The target is a bacterial DUF3224 domain-containing protein.

Target sequence (residues named without a prefix): MSTSATGQFDTISWDEHPFGEANGGSKLARATVTNVFRGDIEGRGTLEYLMVYHDDESATFIGLEQVVGRLADREGSFVLQHSGTYRDSVATGTWTVVPGSGTGDLSGLTGEGSFEARHGQPATYTLRLTLD

Starting antibody Fv (heavy chain H: and light chain L:, each numbered sequentially): VH: DVQLQESGPSLVKPSQTLSLTCSVTGDPVIAYDLSWIRKFPGNRLEYMGYVHGLYLRKYNPSLKSRISITRDTSKNQYYLDLNSVTTEDTATYYCANEYFDYWGQGTLVTVSA VL: DIVLTQSPATLSVTPGNSVSLSCRASQSVEDNLHWYQQKSHESPRLLIKYASERNSGIPSRFSGSGSGTDFTLSINSVETEDFGMYFCQQVFEDPFTFGGGTKLEIK

Here is the predicted structure of the unmutated complex.
């Protein structure tokens, strides 16, 4: 069964630390991030990002986010794999539900989606999800 | 609840650098994107720019290379530096969080010889 | 930059009456418009976020409407504590910009 989930999330904490610098001045950082989801997903995400900051004021990031909460009336947790970019005050990214990461009523959850986060606004997301 | 407070000198001479600090306290303790806004005499508000994380900055093009917004990684403090000020930079300076629901009280900075 | 034009510049009202304040954007900002109140010697107070959502703790006599380029802040039955400046702000694209303000004053 396939379903669509849409909504917003707010970032409530972002703890960032440098861990390297590449030739040409690119900087490497990691961040521990907490998000609060609303809409079709209601819950809290704990996210670890790895980021490359480019000389042109953009960034590339990857991450893993454990989301704990509810999809409609189904409670549990799952892990989202993030991949994306930040440019001109906009983060855009793609999500993949890590296969086998679902727990509780979300066991067997798979899916793909995307998000967009503009500075000063809650992020918006869309996921296509499949159970079983 | 988050609290923001600006601090710094109230008087700066022309051609010098205006330097302000925004201190963030409260629960939750951490704010990420911090913006600086100023209000000129005559009630005109100008968004100056923001810092995101350690390295991402976005500045109002009207301020170009005169502005720097930075963060102290060991503290919940954010800094505004505005170089080469003129009397046109006399304003009340505010810091605000990413969603603009928390603002500092504002600090008046006068640029005068 | 997106220009926000607020009208009227000054609005005189007798307490108990209702008013509407206008903010017009030079291009669509979708619903990414905030309204603020600022009284003398205070910082801006976020009233309405994203065109129509009241911020926490804001009295229900304040409401916002509109989308795209035309936005309205309505104050139903103005109270004496409502007098002061009102600003709109777009958060659609950098640099964020503010309107020139509307002064709400006692008639």
């Amino acid at each position: 069964m396939s379903t669509s989930a849409t909504g917003q999330f707010d970032t409530i904490s972002w703890d960032e630390h440098p861990f390297g610098e590449a030739n040409g001045g690119s900087k490497l950082a990691r961040a521990t991030v907490t998000n609060v989801f609303r809409g079709d997903i209601e819950g809290r995400g704990t996210l670890e990002y790895l980021m490359v900051y480019h000389d042109d004021e953009s960034a590339t990031f990857i991450g893993l986010e454990q989301v704990v909460g509810r999809l409609a009336d189904r409670e549990g947790s799952f892990v989202l794999q993030h991949s994306g970019t930040y440019r001109d005050s906009v983060a855009t990214g793609t999500w993949t539900v890590v296969p086998g990461s679902g727990t509780g009523d979300l066991s067997g959850l798979t899916g793909e989606g995307s998000f967009e986060a503009r500075h000063g606004q809650p992020a918006t997301y869309t996921l296509r999800l499949t159970l079983d | 609840d988050v609290q923001l407070q600006e601090s710094g000198p109230s008087l700066v001479k022309p051609s010098q650098t205006l330097s302000l600090t925004c201190s963030v306290t409260g629960d939750p303790v951490i704010a990420y994107d911090l913006s600086w806004i100023r209000k000129f005499p005559g009630n005109r508000l100008e968004y100056m720019g923001y810092v995101h994380g350690l390295y991402l900055r976005k500045y109002n093009p009207s301020l170009k290379s005169r502005i720097s917004i930075t963060r102290d990684t060991s503290k919940n403090q954010y800094y505004l530096d505005l170089n080469s000020v003129t009397t046109e930079d006399t304003a009340t300076y505010y810091c605000a969080n990413e969603y603009f629901d928390y603002w500092g009280q504002g600090t008046l900075v006068t640029v005068s010889a | 930059d997106i220009v926000l034009t607020q009208s009227p510049a000054t609005l005189s009202v007798t307490p108990g009456n209702s008013v509407s304040l206008s903010c017009r954007a030079s291009q669509s900002v979708e619903d990414n418009l905030h309204w603020y109140q600022q009284k003398s010697h205070e910082s801006p107070r976020l009233l309405i976020k994203y065109a129509s959502e009241r911020n926490s703790g804001i009295p229900s006599r304040f409401s916002g409407s509109g989308s795209g380029t035309d936005f309205t802040l309505s104050i139903n039955s103005v109270e004496t504590e409502d007098f002061g400046m009102y600003f709109c702000q777009q958060v659609f694209e950098d640099p964020f910009t503010f309107g020139g303000g509307t002064k709400l004053e006692i008639k």

Every structure and change in binding described here is predicted, not measured.

## Candidate 1

What happens if we swap H:tyrosine 32 to aspartate in CDR-H1 and L:aspartate 94 to alanine in CDR-L3?

Result: The pair is expected to reduce affinity relative to the starting design, our first reference. H:Tyr32 rests against Ser13 and Trp14; aspartate keeps only Trp14 and sits near the like-charged Glu16. L:Ala94 gives up a hydrogen bond to Ser89. Either repulsion or the missing bond could be responsible.

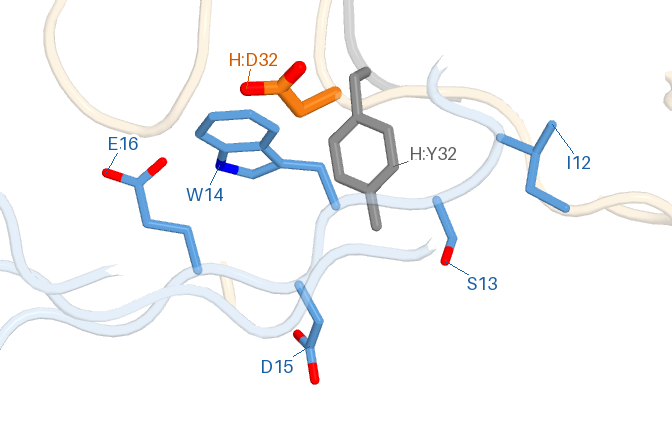
H:tyrosine 32 to aspartate near Ser13, Trp14 and Glu16, with the old side chain gray, the new one orange and the target blue. In every panel, a dashed line is a polar contact in that particular model; the description keeps to bonds found in a majority of the models.

## Candidate 2

What about H:tyrosine 32 to isoleucine, alone?

Result: Predicted affinity is essentially unchanged, and the reference stays. Isoleucine loses the ring's packing against Ser13 and Trp14 and finds no lasting partner, so those contacts seem dispensable in this design.

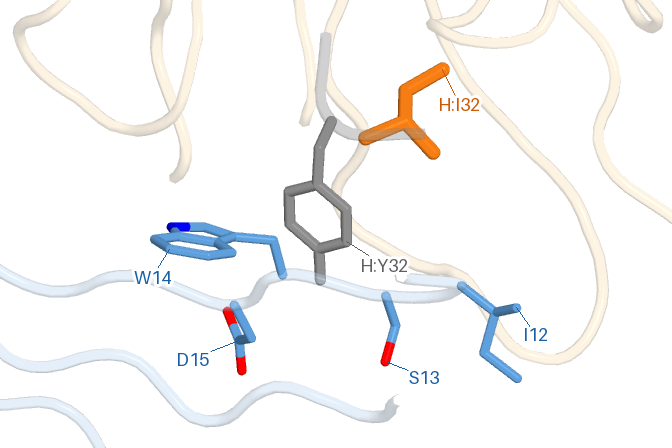
H:tyrosine 32 to isoleucine, beside Ser13 and Trp14.

## Candidate 3

How does the design respond to H:tyrosine 99 to tryptophan in CDR-H3, with L:aspartate 94 to glutamate?

Result: A loss is predicted. Glutamate preserves the hydrogen bond to Ser89, but tryptophan drops tyrosine's bond to the Thr11 backbone. The framework's H:Tyr47 also loses its bond to His119. Neither swap can be blamed separately.

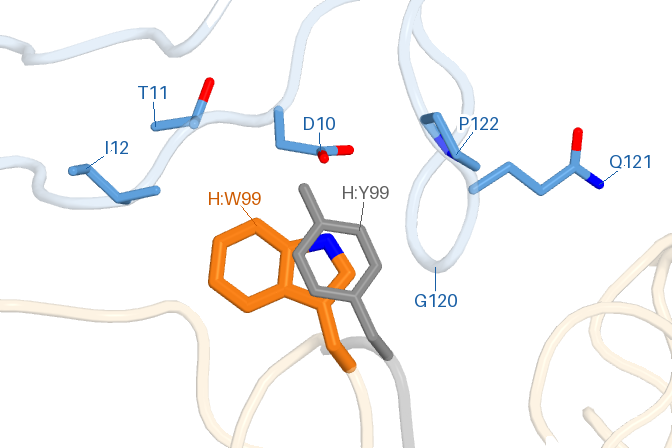
H:tyrosine 99 to tryptophan, near Asp10, Thr11 and Ile12.

## Candidate 4

In CDR-H2, what comes of H:tyrosine 55 to tryptophan and H:leucine 56 to valine?

Result: These swaps are expected to reduce affinity. Tryptophan retains Lys27 and Tyr53 and reaches Pro18 and Ala29 too, while valine meets Tyr53 and Tyr86 as leucine does. Touching more residues is no guarantee, and the contacts leave this loss unexplained.

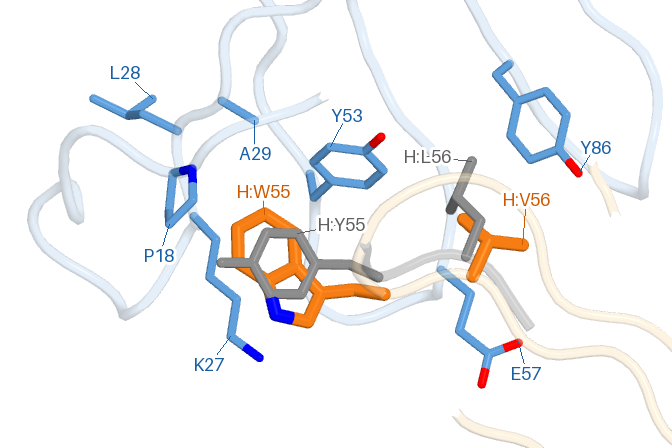
H:tyrosine 55 to tryptophan and H:leucine 56 to valine, among Pro18, Lys27, Tyr53 and Tyr86.

## Candidate 5

What does H:glutamate 98 to tyrosine do in CDR-H3?

Result: It is expected to enhance affinity, and this candidate becomes the reference. Glutamate only grazes His119 and Gly120, whereas tyrosine lies against His119 and hydrogen-bonds to the Gln121 backbone. Neighbouring H:Tyr99 also picks up Asp10. A broad ring probably covers this target loop better than a carboxylate, which is costly to remove from water.

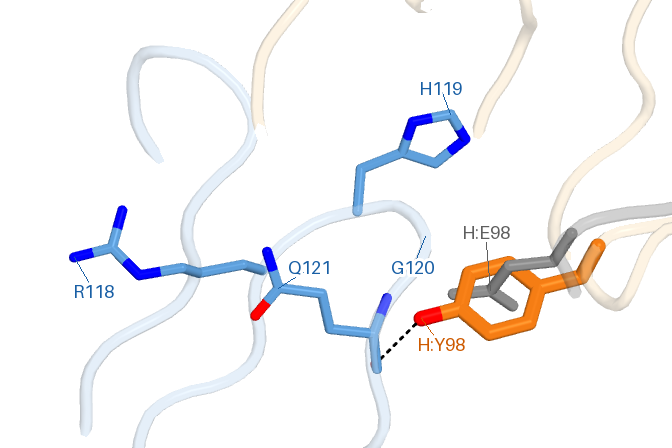
H:glutamate 98 to tyrosine, along Arg118 to Gln121.

## Candidate 6

Suppose we swap H:isoleucine 30 to leucine in CDR-H1 and H:histidine 52 to phenylalanine in CDR-H2?

Result: This is a predicted gain, and both swaps join the reference. H:Leu30 trades a faint touch on Ile12 for packing against Ser13. H:Phe52 keeps histidine's contact with Trp14 but leaves Tyr86. Meanwhile H:Val29 settles against Ser13 and Asp15 and forms a backbone-to-backbone hydrogen bond with Trp14. Together the swaps may seat CDR-H1 better along this target strand.

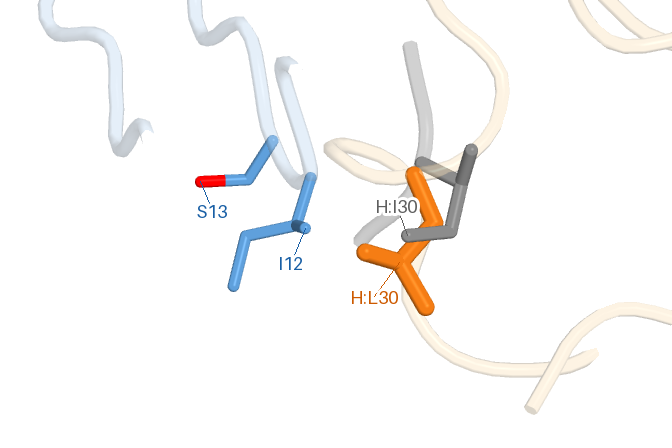
H:isoleucine 30 to leucine, beside Ile12 and Ser13.

## Candidate 7

What follows from H:tyrosine 55 to lysine, with L:asparagine 32 to serine in CDR-L1?

Result: The combination is expected to reduce affinity. Lysine keeps Tyr53 and bonds to the Ser26 backbone, but loses Lys27. Serine retains asparagine's hydrogen bond to Gln121 without its packing. Thinner packing at either site may be the cost.

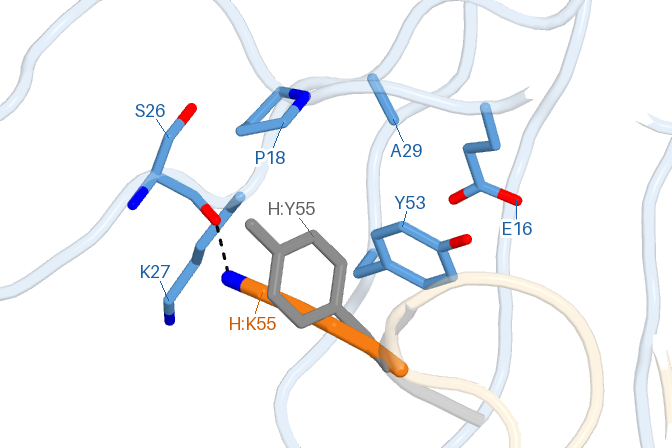
H:tyrosine 55 to lysine, near Ser26, Lys27 and Tyr53.

## Candidate 8

How does H:leucine 30 to methionine fare?

Result: Predicted affinity holds about level, and the reference keeps leucine. The flexible methionine leaves Ser13 and merely brushes Ile12, suggesting that this side chain's contact with Ser13 contributes little by itself.

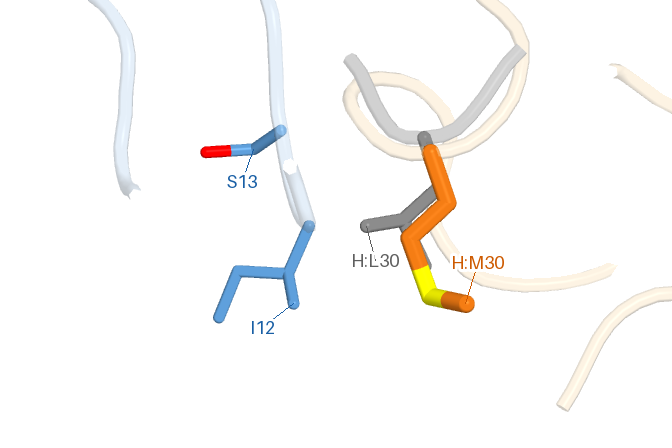
H:leucine 30 to methionine, beside Ile12 and Ser13.

## Candidate 9

What should we expect from H:tyrosine 32 to leucine?

Result: A predicted loss. In this reference, tyrosine bonds to the Thr11 backbone and lies across Thr11, Ser13 and Trp14; leucine keeps only Trp14. H:Val29 also loses Trp14 and Asp15, and H:Leu30 loses Ser13. The ring may now support a loop arrangement that is absent from the starting design, where isoleucine is tolerated.

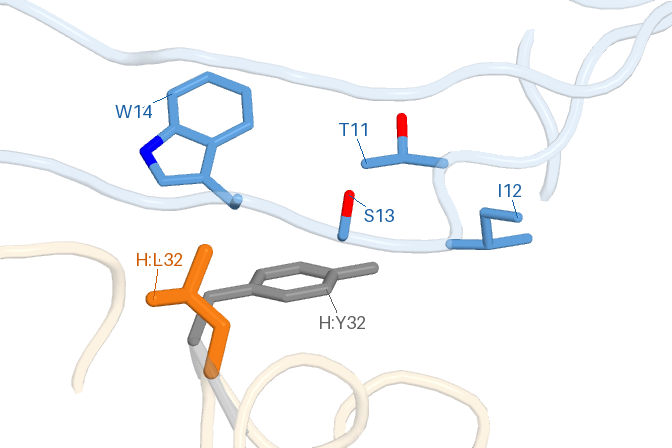
H:tyrosine 32 to leucine, along Thr11 to Trp14.

## Candidate 10

What if we pair H:tyrosine 50 to proline in CDR-H2 with L:phenylalanine 92 to arginine in CDR-L3?

Result: A large loss is predicted. In the reference, H:Tyr50 hydrogen-bonds to Tyr86 and Ser89 and leans on Ser89 and His119, while L:Phe92 meets Arg118 through packing and a backbone bond. The candidate cannot be placed reliably on the target, so its new contacts are unknown.

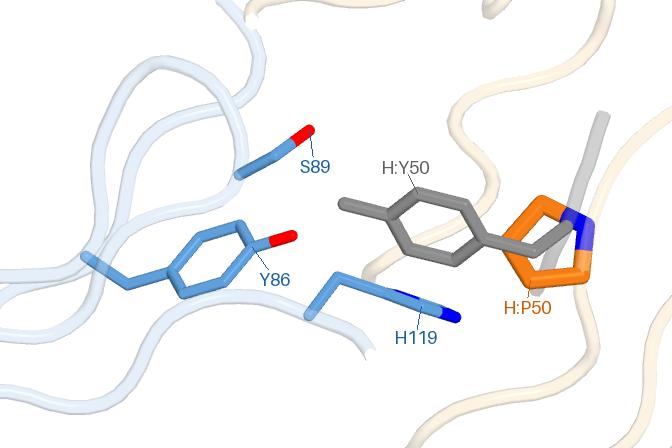
H:tyrosine 50 to proline, with Tyr86, Ser89 and His119.

## Candidate 11

And H:tyrosine 50 to methionine, by itself?

Result: It is expected to reduce affinity sharply. Methionine still touches His119 but lacks the hydrogen bonds to Tyr86 and Ser89. The bonds from H:Val29 to Trp14 and H:Tyr32 to Thr11 disappear too, suggesting that this rigid, polar ring steadies the interface beyond its immediate partners.

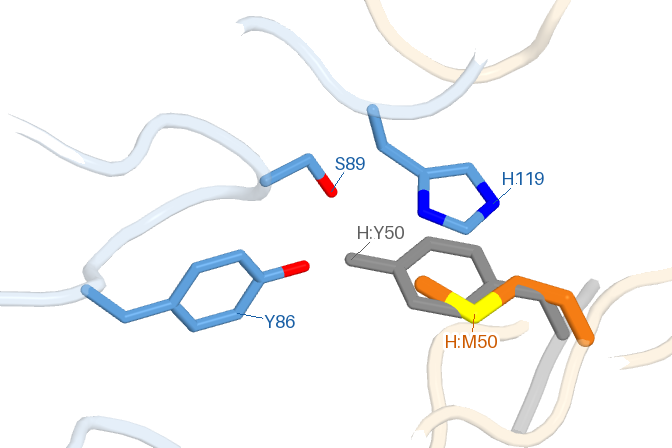
H:tyrosine 50 to methionine, near Tyr86, Ser89 and His119.

## Candidate 12

Where do H:tyrosine 50 to serine and H:tyrosine 55 to valine take us?

Result: To a large predicted loss, with no trustworthy bound structure. Serine has a hydroxyl but is probably too short to bridge Tyr86 and Ser89, and valine removes the ring that meets Lys27 and Tyr53. Their shares cannot be separated.

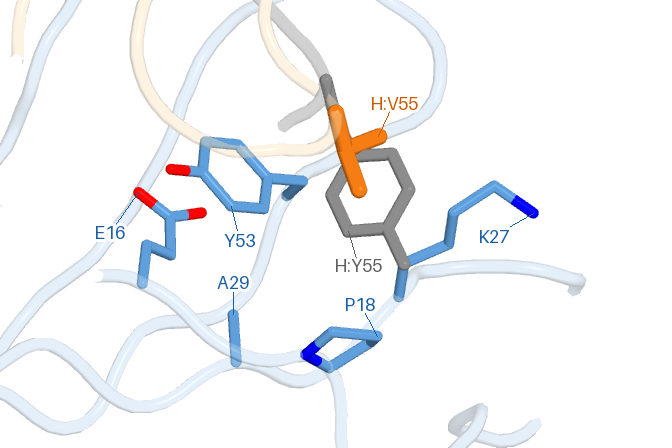
H:tyrosine 55 to valine, with Pro18, Lys27 and Tyr53.

## Candidate 13

On the light chain, what comes of L:asparagine 32 to phenylalanine and L:phenylalanine 92 to histidine?

Result: Together they are expected to enhance affinity, and both enter the reference. L:Phe32 packs against Gln121 without asparagine's hydrogen bond. Position L:92 leaves Arg118, and its backbone bonds to Gln121 instead. Elsewhere, H:Leu30 gains Ile12 and H:Asp33 loses its packing against His119. A better fit around Gln121 is plausible, though neither swap earns the credit alone.

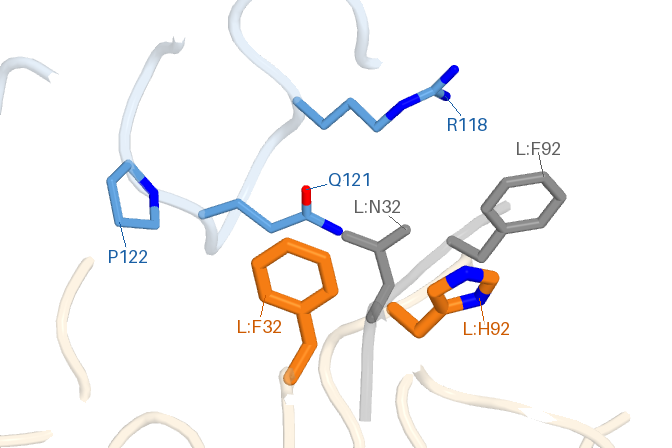
L:asparagine 32 to phenylalanine and L:phenylalanine 92 to histidine, around Arg118, Gln121 and Pro122.

## Candidate 14

What happens with H:phenylalanine 52 to leucine plus L:histidine 92 to threonine?

Result: The prediction is a loss. Threonine preserves the backbone bond to Gln121, but leucine shifts from Trp14 to Tyr86. Although H:Leu56 gains Glu57, H:Val29 loses its bond to Trp14, and H:Leu30 leaves Ile12 and Ser13. A looser hold on that strand may be responsible.

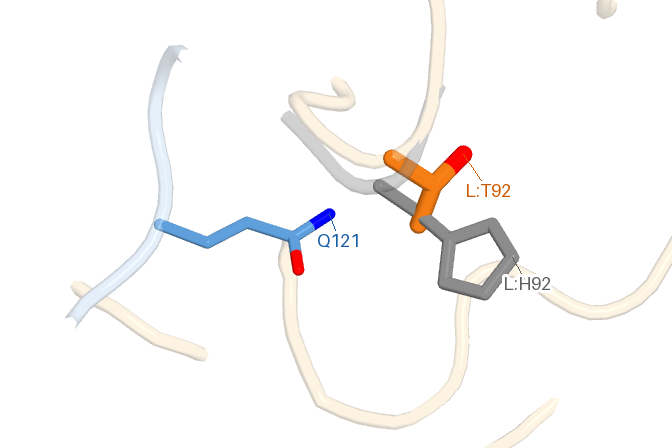
L:histidine 92 to threonine, beside Gln121.

## Candidate 15

What does H:phenylalanine 52 to leucine do alone?

Result: This too is expected to reduce affinity. Leucine again trades Trp14 for Tyr86, while H:Val29 loses Trp14 and Asp15 and H:Leu30 loses Ile12. Hydrophobicity apparently is not enough: phenylalanine's ring against Trp14 may help hold the strand beside CDR-H1.

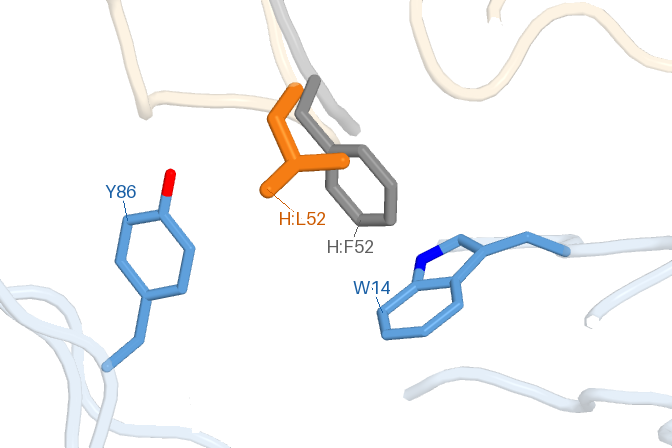
H:phenylalanine 52 to leucine, near Trp14 and Tyr86.

## Candidate 16

How about H:leucine 56 to isoleucine with H:tyrosine 98 to phenylalanine?

Result: No clear change is predicted, so the reference stands. Isoleucine keeps Tyr53 and Tyr86. Phenylalanine still covers His119 and Gly120 but forfeits tyrosine's bonds to the backbones of Arg118, Gly120 and Gln121; H:Tyr50 also loses its bond to Tyr86. Unless the swaps offset each other, the ring at H:98 seems to matter more than its hydroxyl.

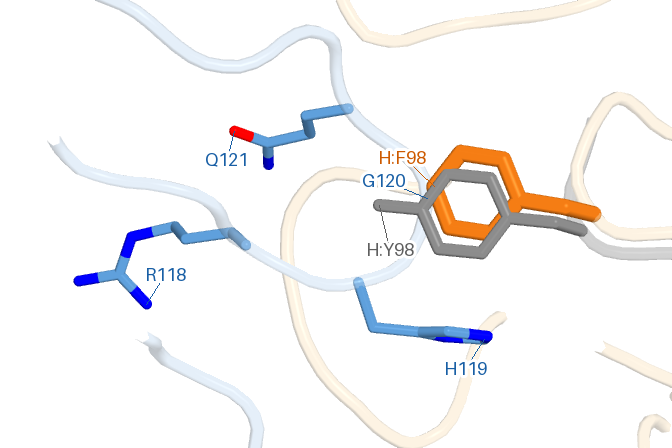
H:tyrosine 98 to phenylalanine, along Arg118 to Gln121.

## Candidate 17

What if we combine H:tyrosine 99 to isoleucine with L:phenylalanine 32 to tryptophan?

Result: Expected affinity is about the same, and neither swap is kept. Isoleucine loses the bond to the Thr11 backbone, while tryptophan extends the packing from Gln121 to Pro122. H:Asp33 regains packing against His119, but H:Leu30 loses Ile12 and H:Tyr98 its bonds to Arg118 and Gly120. These changes may cancel.

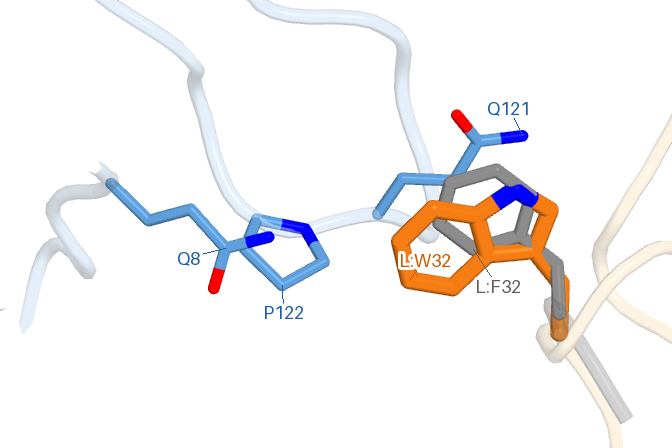
L:phenylalanine 32 to tryptophan, near Gln8, Gln121 and Pro122.

## What the target wants

The best design overall is candidate 13: VH: DVQLQESGPSLVKPSQTLSLTCSVTGDPVLAYDLSWIRKFPGNRLEYMGYVFGLYLRKYNPSLKSRISITRDTSKNQYYLDLNSVTTEDTATYYCANYYFDYWGQGTLVTVSA VL: DIVLTQSPATLSVTPGNSVSLSCRASQSVEDFLHWYQQKSHESPRLLIKYASERNSGIPSRFSGSGSGTDFTLSINSVETEDFGMYFCQQVHEDPFTFGGGTKLEIK

It carries H:Leu30, H:Phe52, H:Tyr98, L:Phe32 and L:His92, for a large predicted gain over the start, and its interface is modelled with confidence.

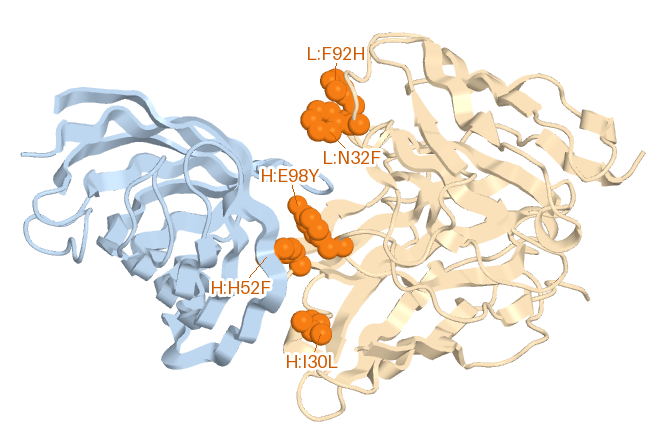
The final complex, with the target pale blue, the binder pale orange and side chains that differ from the start as orange spheres.

The predictions favor aromatic side chains around the target's His119 to Pro122 loop: tyrosine or phenylalanine at H:98, and phenylalanine at L:32 paired with L:His92. Along the Thr11 to Asp15 strand, they favor H:Phe52 against Trp14 and H:Tyr32 alongside, with H:Val29 bonding backbone to backbone. Above all they favor keeping H:Tyr50, which links Tyr86, Ser89 and His119; every candidate replacing it shows a large predicted loss.

They argue against leucine at H:32 or H:52. On weaker evidence, from paired swaps, they also favor retaining H:Tyr55 against Lys27 and Tyr53, retaining L:Asp94 at Ser89, and avoiding a negative charge at H:32 near Glu16.